# Designing a minibinder for a Rieske domain

The target is a Rieske domain-containing protein from a Chloroflexota bacterium.

Target sequence: MAGVAVAGVSARFFVGNALEVTPGQWAKVDEIARLPAGQMHTVIYRVRTKDAWRTTERTGALYAFSANGIDYTVLDATCTHLGCIVHWQEEREQFSCPCHEGFFSRTGEVLGGPPPRPLASVQTKIEEGVLYALV

Starting binder sequence: REELRKKLEELQKEIKAYEESLRITEILIRENKENGNHHQARQLERQAAMIRRKIEELEFQEYIVIQLLN

Computed backbone of the complex, before any changes:
């Protein structure tokens, strides 16, 4: 068991993911200038996936944060318990699941309640002053 | 009296946070329906119903605090 990042799951799960042949897509999060450090930013992304003769649009919600305005963390907003969209509690510096009392840290680690795993961390890149997330 | 005003402010901030989760969830419901992903849309609708119940609970608490401040 590798035990890193995505590897918080078993090898069986990892093999199952490798059999899903939907490649990730880079979605624009926002210009860095619109993502000041020290604030949690909510982003709704939309990406199109072409599957044979159909174009399917996927949407989702992400949270972006940087303490220094240089290195950004992007988390999937989907609670790992039952898939509700978590919200950020600024004064408590934690995420809370609105459906069941699950809590996550700023970096997505479980702080309490039913969630079995951290919020999913999303790969990022910055190009020409724009933050992208691999969704 | 001052403690009640702080509680009211906290409730209002909490309601606003839950309303943001609901807003995002409703956007995702609409987009999944438009894309033909009806199974996912139904799952999201159940989640939205749970969020709405939580908001109703908080709004009742808000109402009580407002009455105590009068």
């Amino acid at each position: 068991m590798a035990g890193v990042a995505v590897a918080g799951v078993s090898a069986r799960f990892f093999v199952g993911n490798a059999l899903e042949v939907t490649p990730g897509q880079w979605a624009k999060v926002d210009e860095i200038a619109r993502l000041p450090a020290g604030q949690m930013h909510t982003v709704i992304y939309r990406v199109r996936t072409k599957d044979a003769w159909r174009t399917t649009e996927r949407t989702g919600a992400l949270y972006a944060f940087s303490a220094n305005g240089i290195d950004y963390t992007v988390l999937d907003a989907t609670c790992t318990h039952l898939g509700c969209i978590v919200h950020w509690q600024e004064e408590r510096e934690q995420f809370s699941c609105p459906c069941h009392e699950g809590f996550f840290s700023r970096t997505g680690e479980v702080l309490g309640g039913p969630p079995p795993r951290p919020l999913a961390s999303v790969q990022t890149k910055i190009e020409e002053g724009v933050l992208y997330a691999l969704v | 009296r001052e403690e009640l005003r702080k509680k009211l402010e906290e409730l209002q901030k909490e309601i606003k946070a839950y309303e943001e989760s609901l807003r995002i969830t409703e956007i995702l419901i609409r987009e999944n329906k438009e894309n033909g992903n009806h199974h996912q849309a139904r799952q999201l609708e159940r989640q939205a119903a749970m969020i709405r119940r939580k908001i109703e609970e908080l709004e009742f608490q808000e109402y009580i605090v407002i009455q105590l401040l009068n």

Every structure and outcome here comes from computed predictions of the interface, not from measurements of binding.

## The two helices around target His87 and Pro98

Q: Round 1 changes binder tyrosine 18 to histidine in helix 1 and methionine 50 to tyrosine in helix 2. What happens?

A: Predicted binding is about the same, so the starting design remains the parent, the best design so far. His18 keeps tyrosine's contact with target Pro98 but leaves target His87, which binder Glu20 now touches. Tyr50 rests against target Cys99, as methionine does, and adds a hydrogen bond to its backbone.

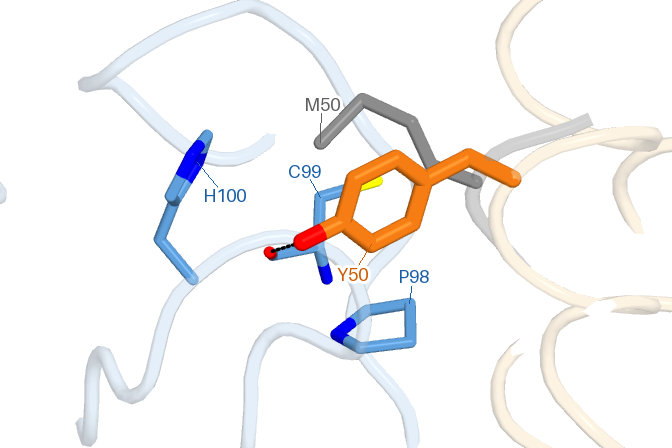
Methionine 50 to tyrosine, with the old side chain in gray, the new one in orange, and target Pro98, Cys99 and His100 in blue. Dashes in these pictures mark polar contacts in a single prediction; some don't hold up in repeat predictions, and the text doesn't count them.

Q: In round 2, helix 1 takes alanine 17 to leucine and threonine 25 to leucine. How does it fare?

A: It underperforms in silico and is discarded. In the parent, Ala17 lies against target His87 and Thr25 grazes target Ile85. The leucines may fit poorly there, but the variant cannot be placed reliably on the target, so the cause is uncertain.

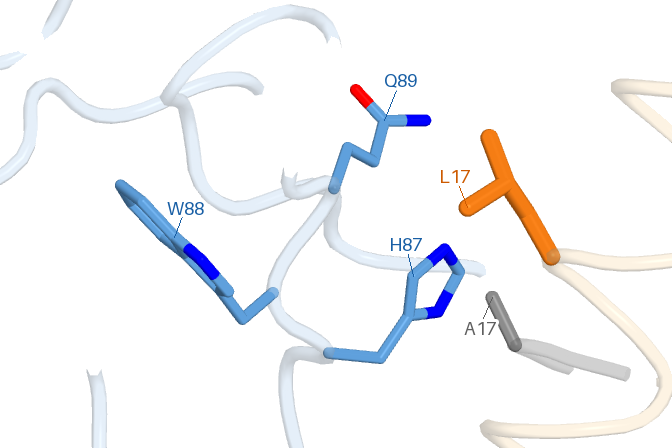
Alanine 17 to leucine, near target His87, Trp88 and Gln89.

Q: What follows from serine 21 to arginine and arginine 23 to tyrosine, both in helix 1, in round 3?

A: Predicted binding is much weaker, and the parent stays. Its Ser21 hydrogen-bonds to target His87 and the Ile85 backbone while touching Pro98, whereas its Arg23 has no lasting partner. No trustworthy bound structure emerges, but a long, charged arginine plausibly cannot fit where the small hydroxyl sits.

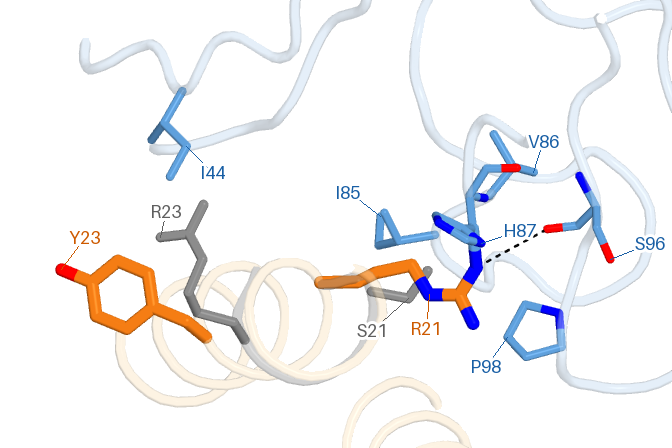
Serine 21 to arginine and arginine 23 to tyrosine, with target residues including Ile44, Ile85, His87 and Pro98.

Q: Round 4 tries lysine 13 to asparagine and isoleucine 27 to tyrosine along the same helix. What is the result?

A: The modelled interaction gets weaker, so neither is kept. The parent's Lys13 forms a salt bridge with target Glu91, and its Ile27 makes a hydrophobic contact with target Ile44. Either lost charge pairing or added bulk could be responsible, but the variant's placement is too uncertain to tell.

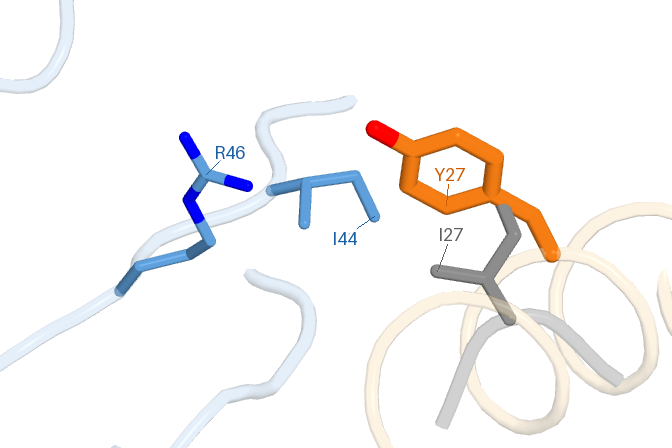
Isoleucine 27 to tyrosine, beside target Ile44 and Arg46.

## The target's strands and the loop around Cys84

Q: Round 5 pairs asparagine 35 to alanine in helix 1 with glutamine 47 to aspartate in helix 2. Does the prediction move?

A: Hardly at all, and the parent is retained. Ala35 still touches target Glu57 but loses the hydrogen bond to its backbone. The shorter Asp47 keeps target Cys84 while giving up Cys99 and the hydrogen bonds to the Leu82 and Gly83 backbones. These bonds therefore seem dispensable.

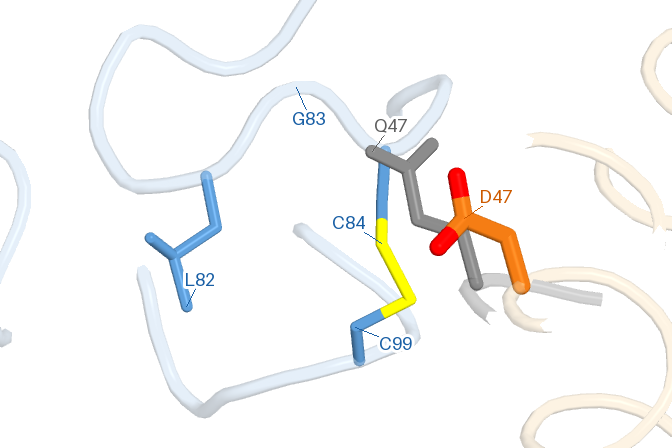
Glutamine 47 to aspartate, with target Leu82, Gly83, Cys84 and Cys99.

Q: What do glutamate 31 to phenylalanine in helix 1 and isoleucine 51 to leucine in helix 2 do in round 6?

A: They leave predicted binding level and are not adopted. Phe31 loses the salt bridge to target Arg46 but still lies against Arg46 and Thr59 and reaches Ile44, so packing may substitute for charge pairing. Leu51 preserves the contact with target Pro98. Elsewhere, helix 2 gains hydrogen bonds to the target's backbone, while binder Ser21 loses its bond to target His87.

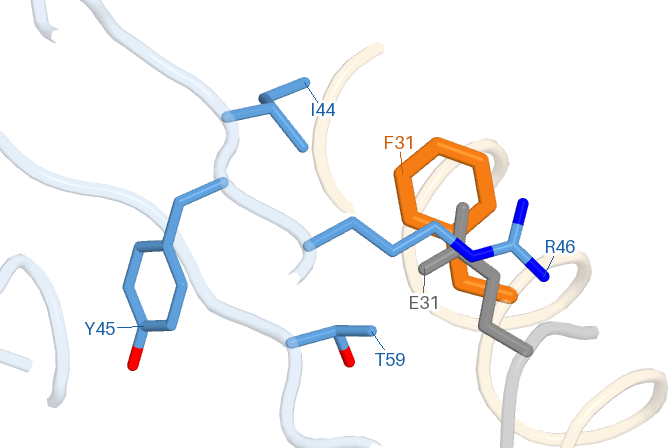
Glutamate 31 to phenylalanine, with target Ile44, Arg46 and Thr59.

Q: Round 7 brings alanine 17 to glycine in helix 1 and leucine 44 to tyrosine in helix 2. How does it compare?

A: Predicted binding is much stronger, and this design becomes the parent. Where alanine leans on target His87, Gly17 hydrogen-bonds to it through the binder's backbone. Binder Tyr44 reaches target Ile85, whereas leucine has no consistent contact, although binder Ile27 slips off target Ile44. A closer approach and new aromatic packing could both contribute, and this round cannot separate them.

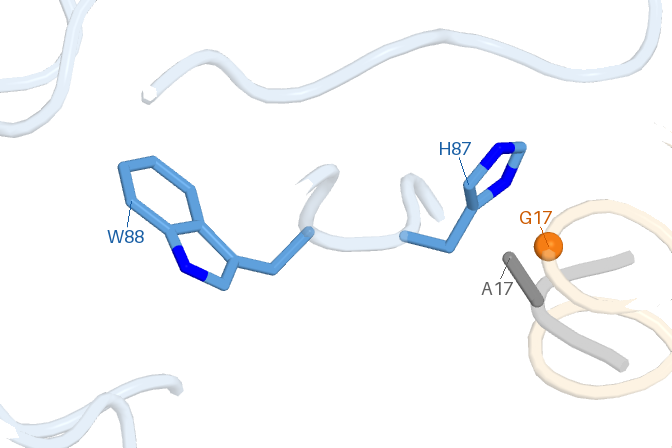
Alanine 17 to glycine, beside target His87 and Trp88.

Q: On this parent, round 8 tests glycine 17 to histidine and glutamine 47 to phenylalanine. What comes of it?

A: The pair is computed to be neutral and is not carried forward. His17 keeps the backbone bond to target His87, touches His87, Gln89 and Glu91, and hydrogen-bonds to Glu91 and the Trp88 backbone. Phe47 trades hydrogen bonds for packing across target Leu82, Gly83, Cys84 and Cys99. Binder Lys13 loses target Glu91, perhaps offsetting the gains.

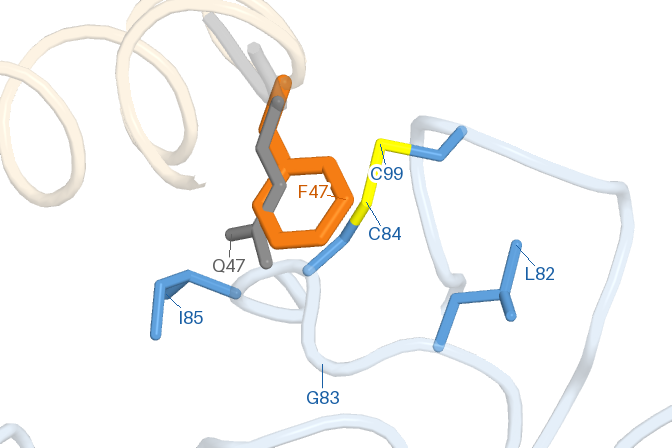
Glutamine 47 to phenylalanine, with target Leu82 through Ile85 and Cys99.

Q: How does the binder respond to tyrosine 18 to phenylalanine and asparagine 35 to alanine in round 9?

A: It matches the parent in silico, and the parent stays. Phe18 covers target His87 and Pro98 as tyrosine does, suggesting that the ring matters more than the hydroxyl. Ala35 gives up its hydrogen bond and only brushes target Glu57, while binder Ile27 regains target Ile44.

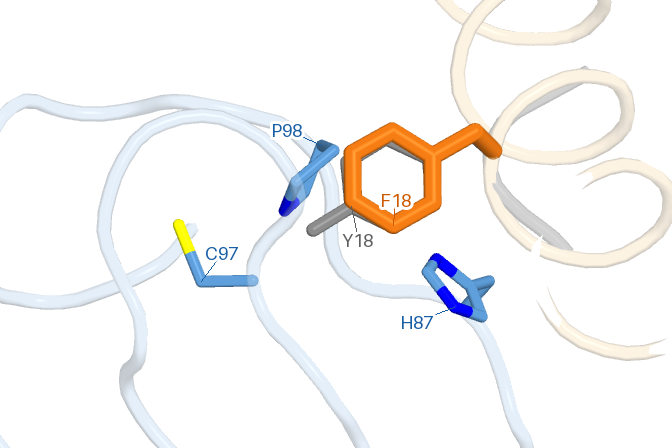
Tyrosine 18 to phenylalanine, near target His87, Cys97 and Pro98.

## The charged rim and the middle of helix 1

Q: Round 10 combines asparagine 35 to alanine with lysine 54 to arginine in helix 2. What is the effect?

A: The modelled interaction is essentially unchanged, so neither is adopted. Lys54 only skims target Pro98 and Cys99, whereas Arg54 forms a salt bridge with target Glu101. Ala35 touches target Glu57 without the hydrogen bond, and binder Glu31 loses its packing against target Arg46. A new salt bridge need not bring a net gain.

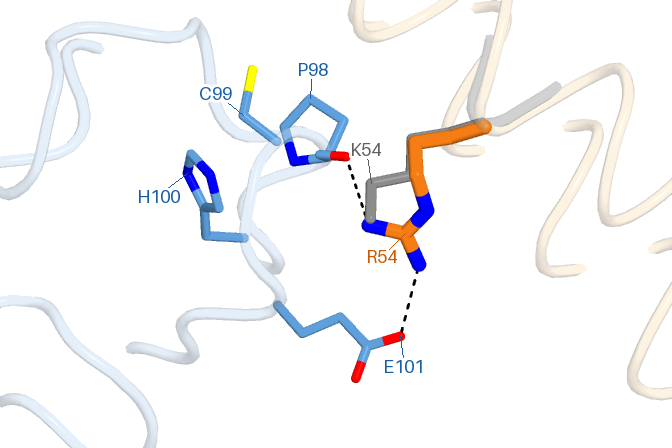
Lysine 54 to arginine, with target Pro98 through Glu101.

Q: Round 11 changes neighbours: glycine 17 to histidine and tyrosine 18 to leucine. How do they fare?

A: The pair is computed to be unfavorable and is dropped. His17 touches target His87 and Gln89 and hydrogen-bonds to Glu91, but the backbone bond to His87 disappears, as does binder Lys13's salt bridge. Leu18 holds target Pro98 and loses His87. Since His17 is tolerated in round 8, the missing ring at binder position 18 is the likelier cause.

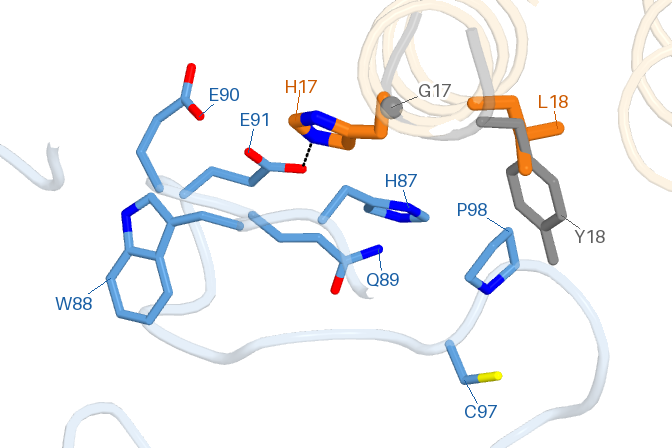
Glycine 17 to histidine and tyrosine 18 to leucine, with target residues including His87, Gln89, Glu91 and Pro98.

Q: What about leucine 28 to threonine and asparagine 32 to glutamine, further along helix 1, in round 12?

A: The modelled interaction gets much weaker, and the parent stands. Leu28 nestles against target Thr59, Gly60 and Ile85, but the smaller, polar threonine scarcely reaches Thr59. Binder Ile24 also loses target Thr42, and binder Glu31 loses its salt bridge with target Arg46. Neither residue at position 32 engages the target steadily, which points to Leu28 as a hydrophobic anchor.

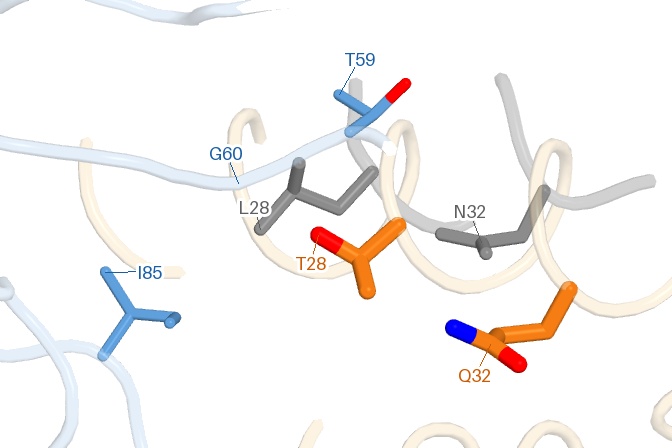
Leucine 28 to threonine and asparagine 32 to glutamine, near target Thr59, Gly60 and Ile85.

Q: Round 13 makes lysine 13 to isoleucine and glutamate 14 to lysine in helix 1. Where does that leave the design?

A: It outperforms the parent in silico and takes its place. Ile13 still touches target Glu91, and binder Lys16 takes over the salt bridge. Lys14 pairs with target Glu101, where glutamate has no stable contact. The new arrangement of charges plausibly suits this acidic edge, though neither replacement is tested alone.

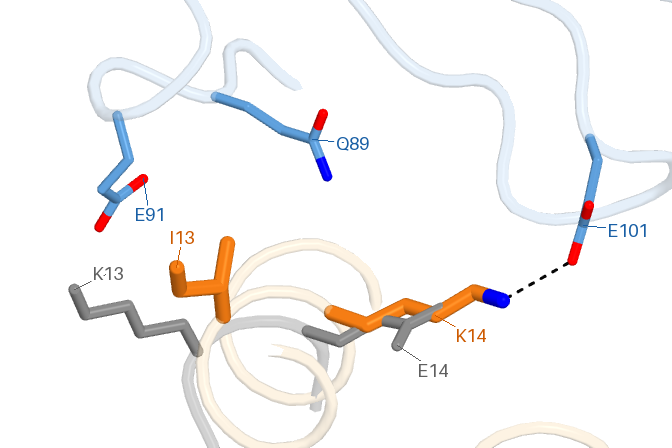
Lysine 13 to isoleucine and glutamate 14 to lysine, with target Gln89, Glu91 and Glu101.

Q: In round 14, asparagine 35 to alanine accompanies histidine 38 to glutamate in helix 2. What changes?

A: Predicted binding holds steady, and the parent is kept. Asn35 rests on target Glu57, which alanine only just reaches. Binder position 38 makes no lasting contact with either side chain, so both sites appear peripheral.

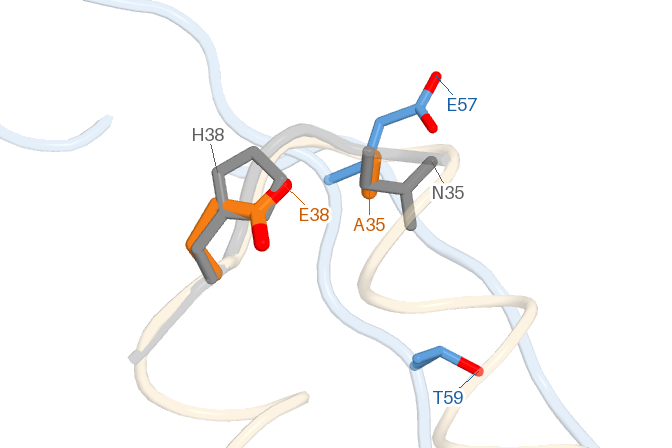
Asparagine 35 to alanine and histidine 38 to glutamate, with target Glu57 and Thr59.

## The surfaces at target Pro98 and Arg46

Q: Round 15 joins tyrosine 18 to phenylalanine with glutamine 47 to isoleucine. What is the outcome?

A: Predicted binding is weaker, and both are set aside. Phe18 retains target His87 and Pro98. Ile47 touches target Cys84 but loses the hydrogen bond to the Gly83 backbone. Binder Tyr44 also leaves target Ile85, and binder Ile13 and Lys16 leave target Glu91. Phe18, Asp47 and Phe47 are all tolerated in earlier parents, so isoleucine's branched shape is a better suspect than the missing bond.

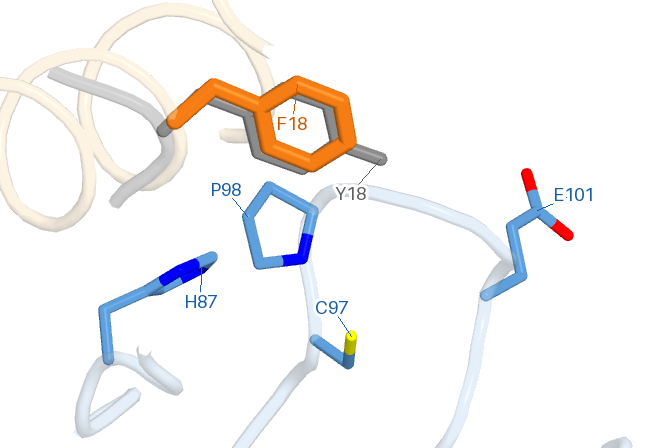
Tyrosine 18 to phenylalanine, with target His87, Pro98 and Glu101.

Q: How do lysine 14 to arginine and lysine 54 to leucine perform in round 16?

A: They are computed to make little difference and are not kept. Arg14 preserves the salt bridge to target Glu101. In this parent, Lys54 lies against target Pro98 and Cys99 and hydrogen-bonds to the Cys99 backbone. Leu54 hardly meets either, suggesting that those contacts contribute little.

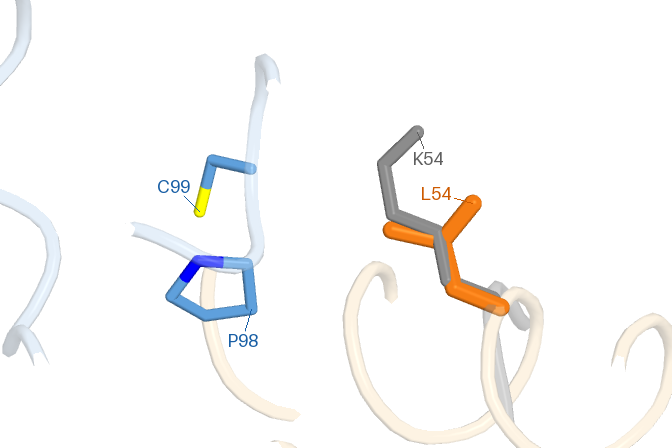
Lysine 54 to leucine, beside target Pro98 and Cys99.

Q: Round 17 tries tyrosine 18 to serine and lysine 54 to tryptophan. What does the prediction say?

A: The design underperforms in silico, leaving the parent in place. Little Ser18 retains only a trace of the packing against target His87 and Pro98, and binder Glu20 loses His87 too. Trp54 touches target Pro98 and Glu101 but gives up Cys99. The result fits a preference for a ring at binder position 18, though tryptophan may share the blame.

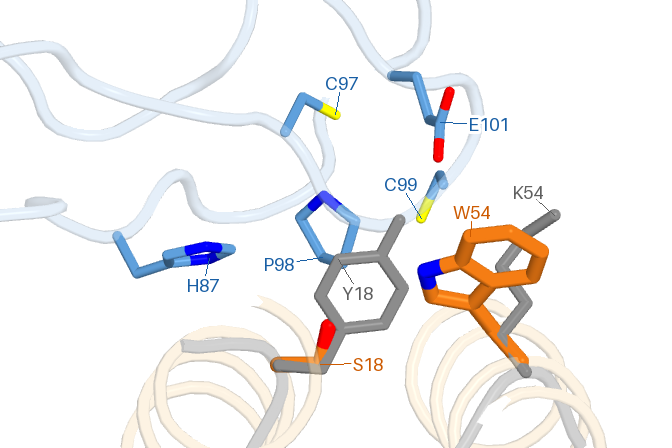
Lysine 54 to tryptophan and tyrosine 18 to serine, with target His87, Pro98, Cys99 and Glu101.

Q: What happens in round 18, with isoleucine 27 to methionine and glutamate 31 to histidine?

A: The modelled interaction is about as strong as before, and the parent remains. Met27 keeps the contact with target Ile44. His31 loses the salt bridge but packs against target Ile44, Arg46 and Thr59 and hydrogen-bonds to Thr59. Binder Glu34 now pairs with target Arg46, which may compensate.

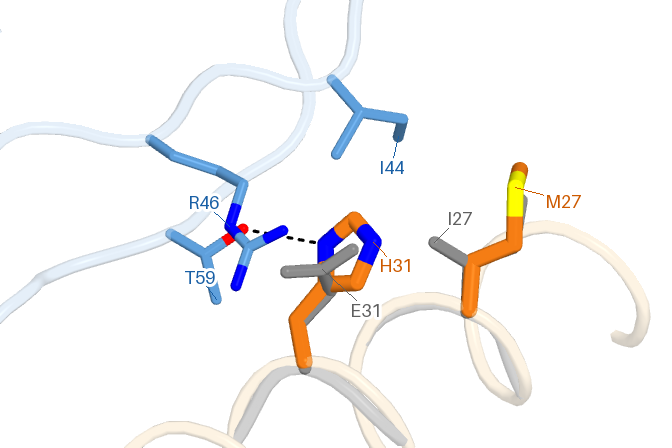
Glutamate 31 to histidine and isoleucine 27 to methionine, near target Ile44, Arg46 and Thr59.

Q: Round 19 takes arginine 1 to asparagine at the binder's N-terminus, along with isoleucine 51 to leucine. How does it compare?

A: It ties with the parent in silico and is not adopted. Neither residue at position 1 has a regular target partner, and Leu51 meets target Pro98 as the similarly hydrophobic isoleucine does. Binder Ile13 gains target Gln89, while binder Ser21 loses its bond to the target's His87 backbone.

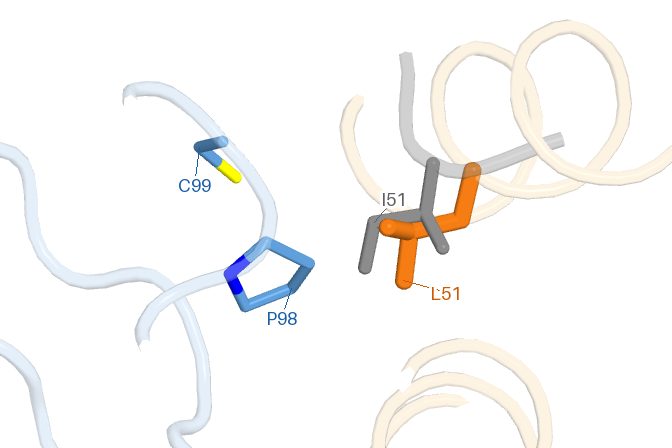
Isoleucine 51 to leucine, beside target Pro98 and Cys99.

## The whole interface

The best design overall comes from round 13, and its predicted binding is much stronger than that of the start, with a confidently modelled interface. It carries alanine 17 to glycine, leucine 44 to tyrosine, lysine 13 to isoleucine and glutamate 14 to lysine.

Final binder sequence: REELRKKLEELQIKIKGYEESLRITEILIRENKENGNHHQARQYERQAAMIRRKIEELEFQEYIVIQLLN

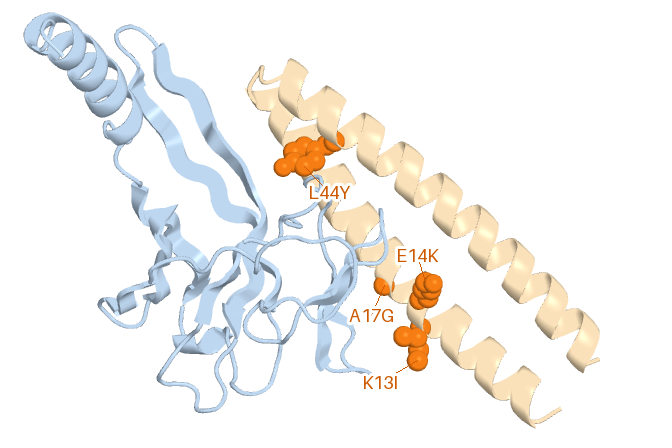
The final complex, with the target in pale blue, the binder in pale orange and the side chains that differ from the start as orange spheres.

The predictions favor a binder whose first helix lies closely along target Ile85, His87 and Pro98. Because replacements come in pairs, the role of each position is an inference. The interface appears to rest on an aromatic ring at binder position 18, a small hydrogen-bonding serine at 21 and a hydrophobic leucine at 28. Binder Gly17 and Tyr44 are favored together, engaging target His87 and Ile85. So are binder Ile13 and Lys14, an arrangement in which Lys14 and Lys16 offer positive charges to target Glu101 and Glu91.

There is more freedom at binder positions 31, 35, 50 and 51, and position 54 accepts arginine or leucine, though extra contacts at these sites bring no computed gain. Above all, the predictions argue against a bulky, charged residue at 21 or a small, polar one at 28. They also disfavor designs with leucine or serine at 18, isoleucine at 47, leucines at both 17 and 25, or Asn13 together with Tyr27.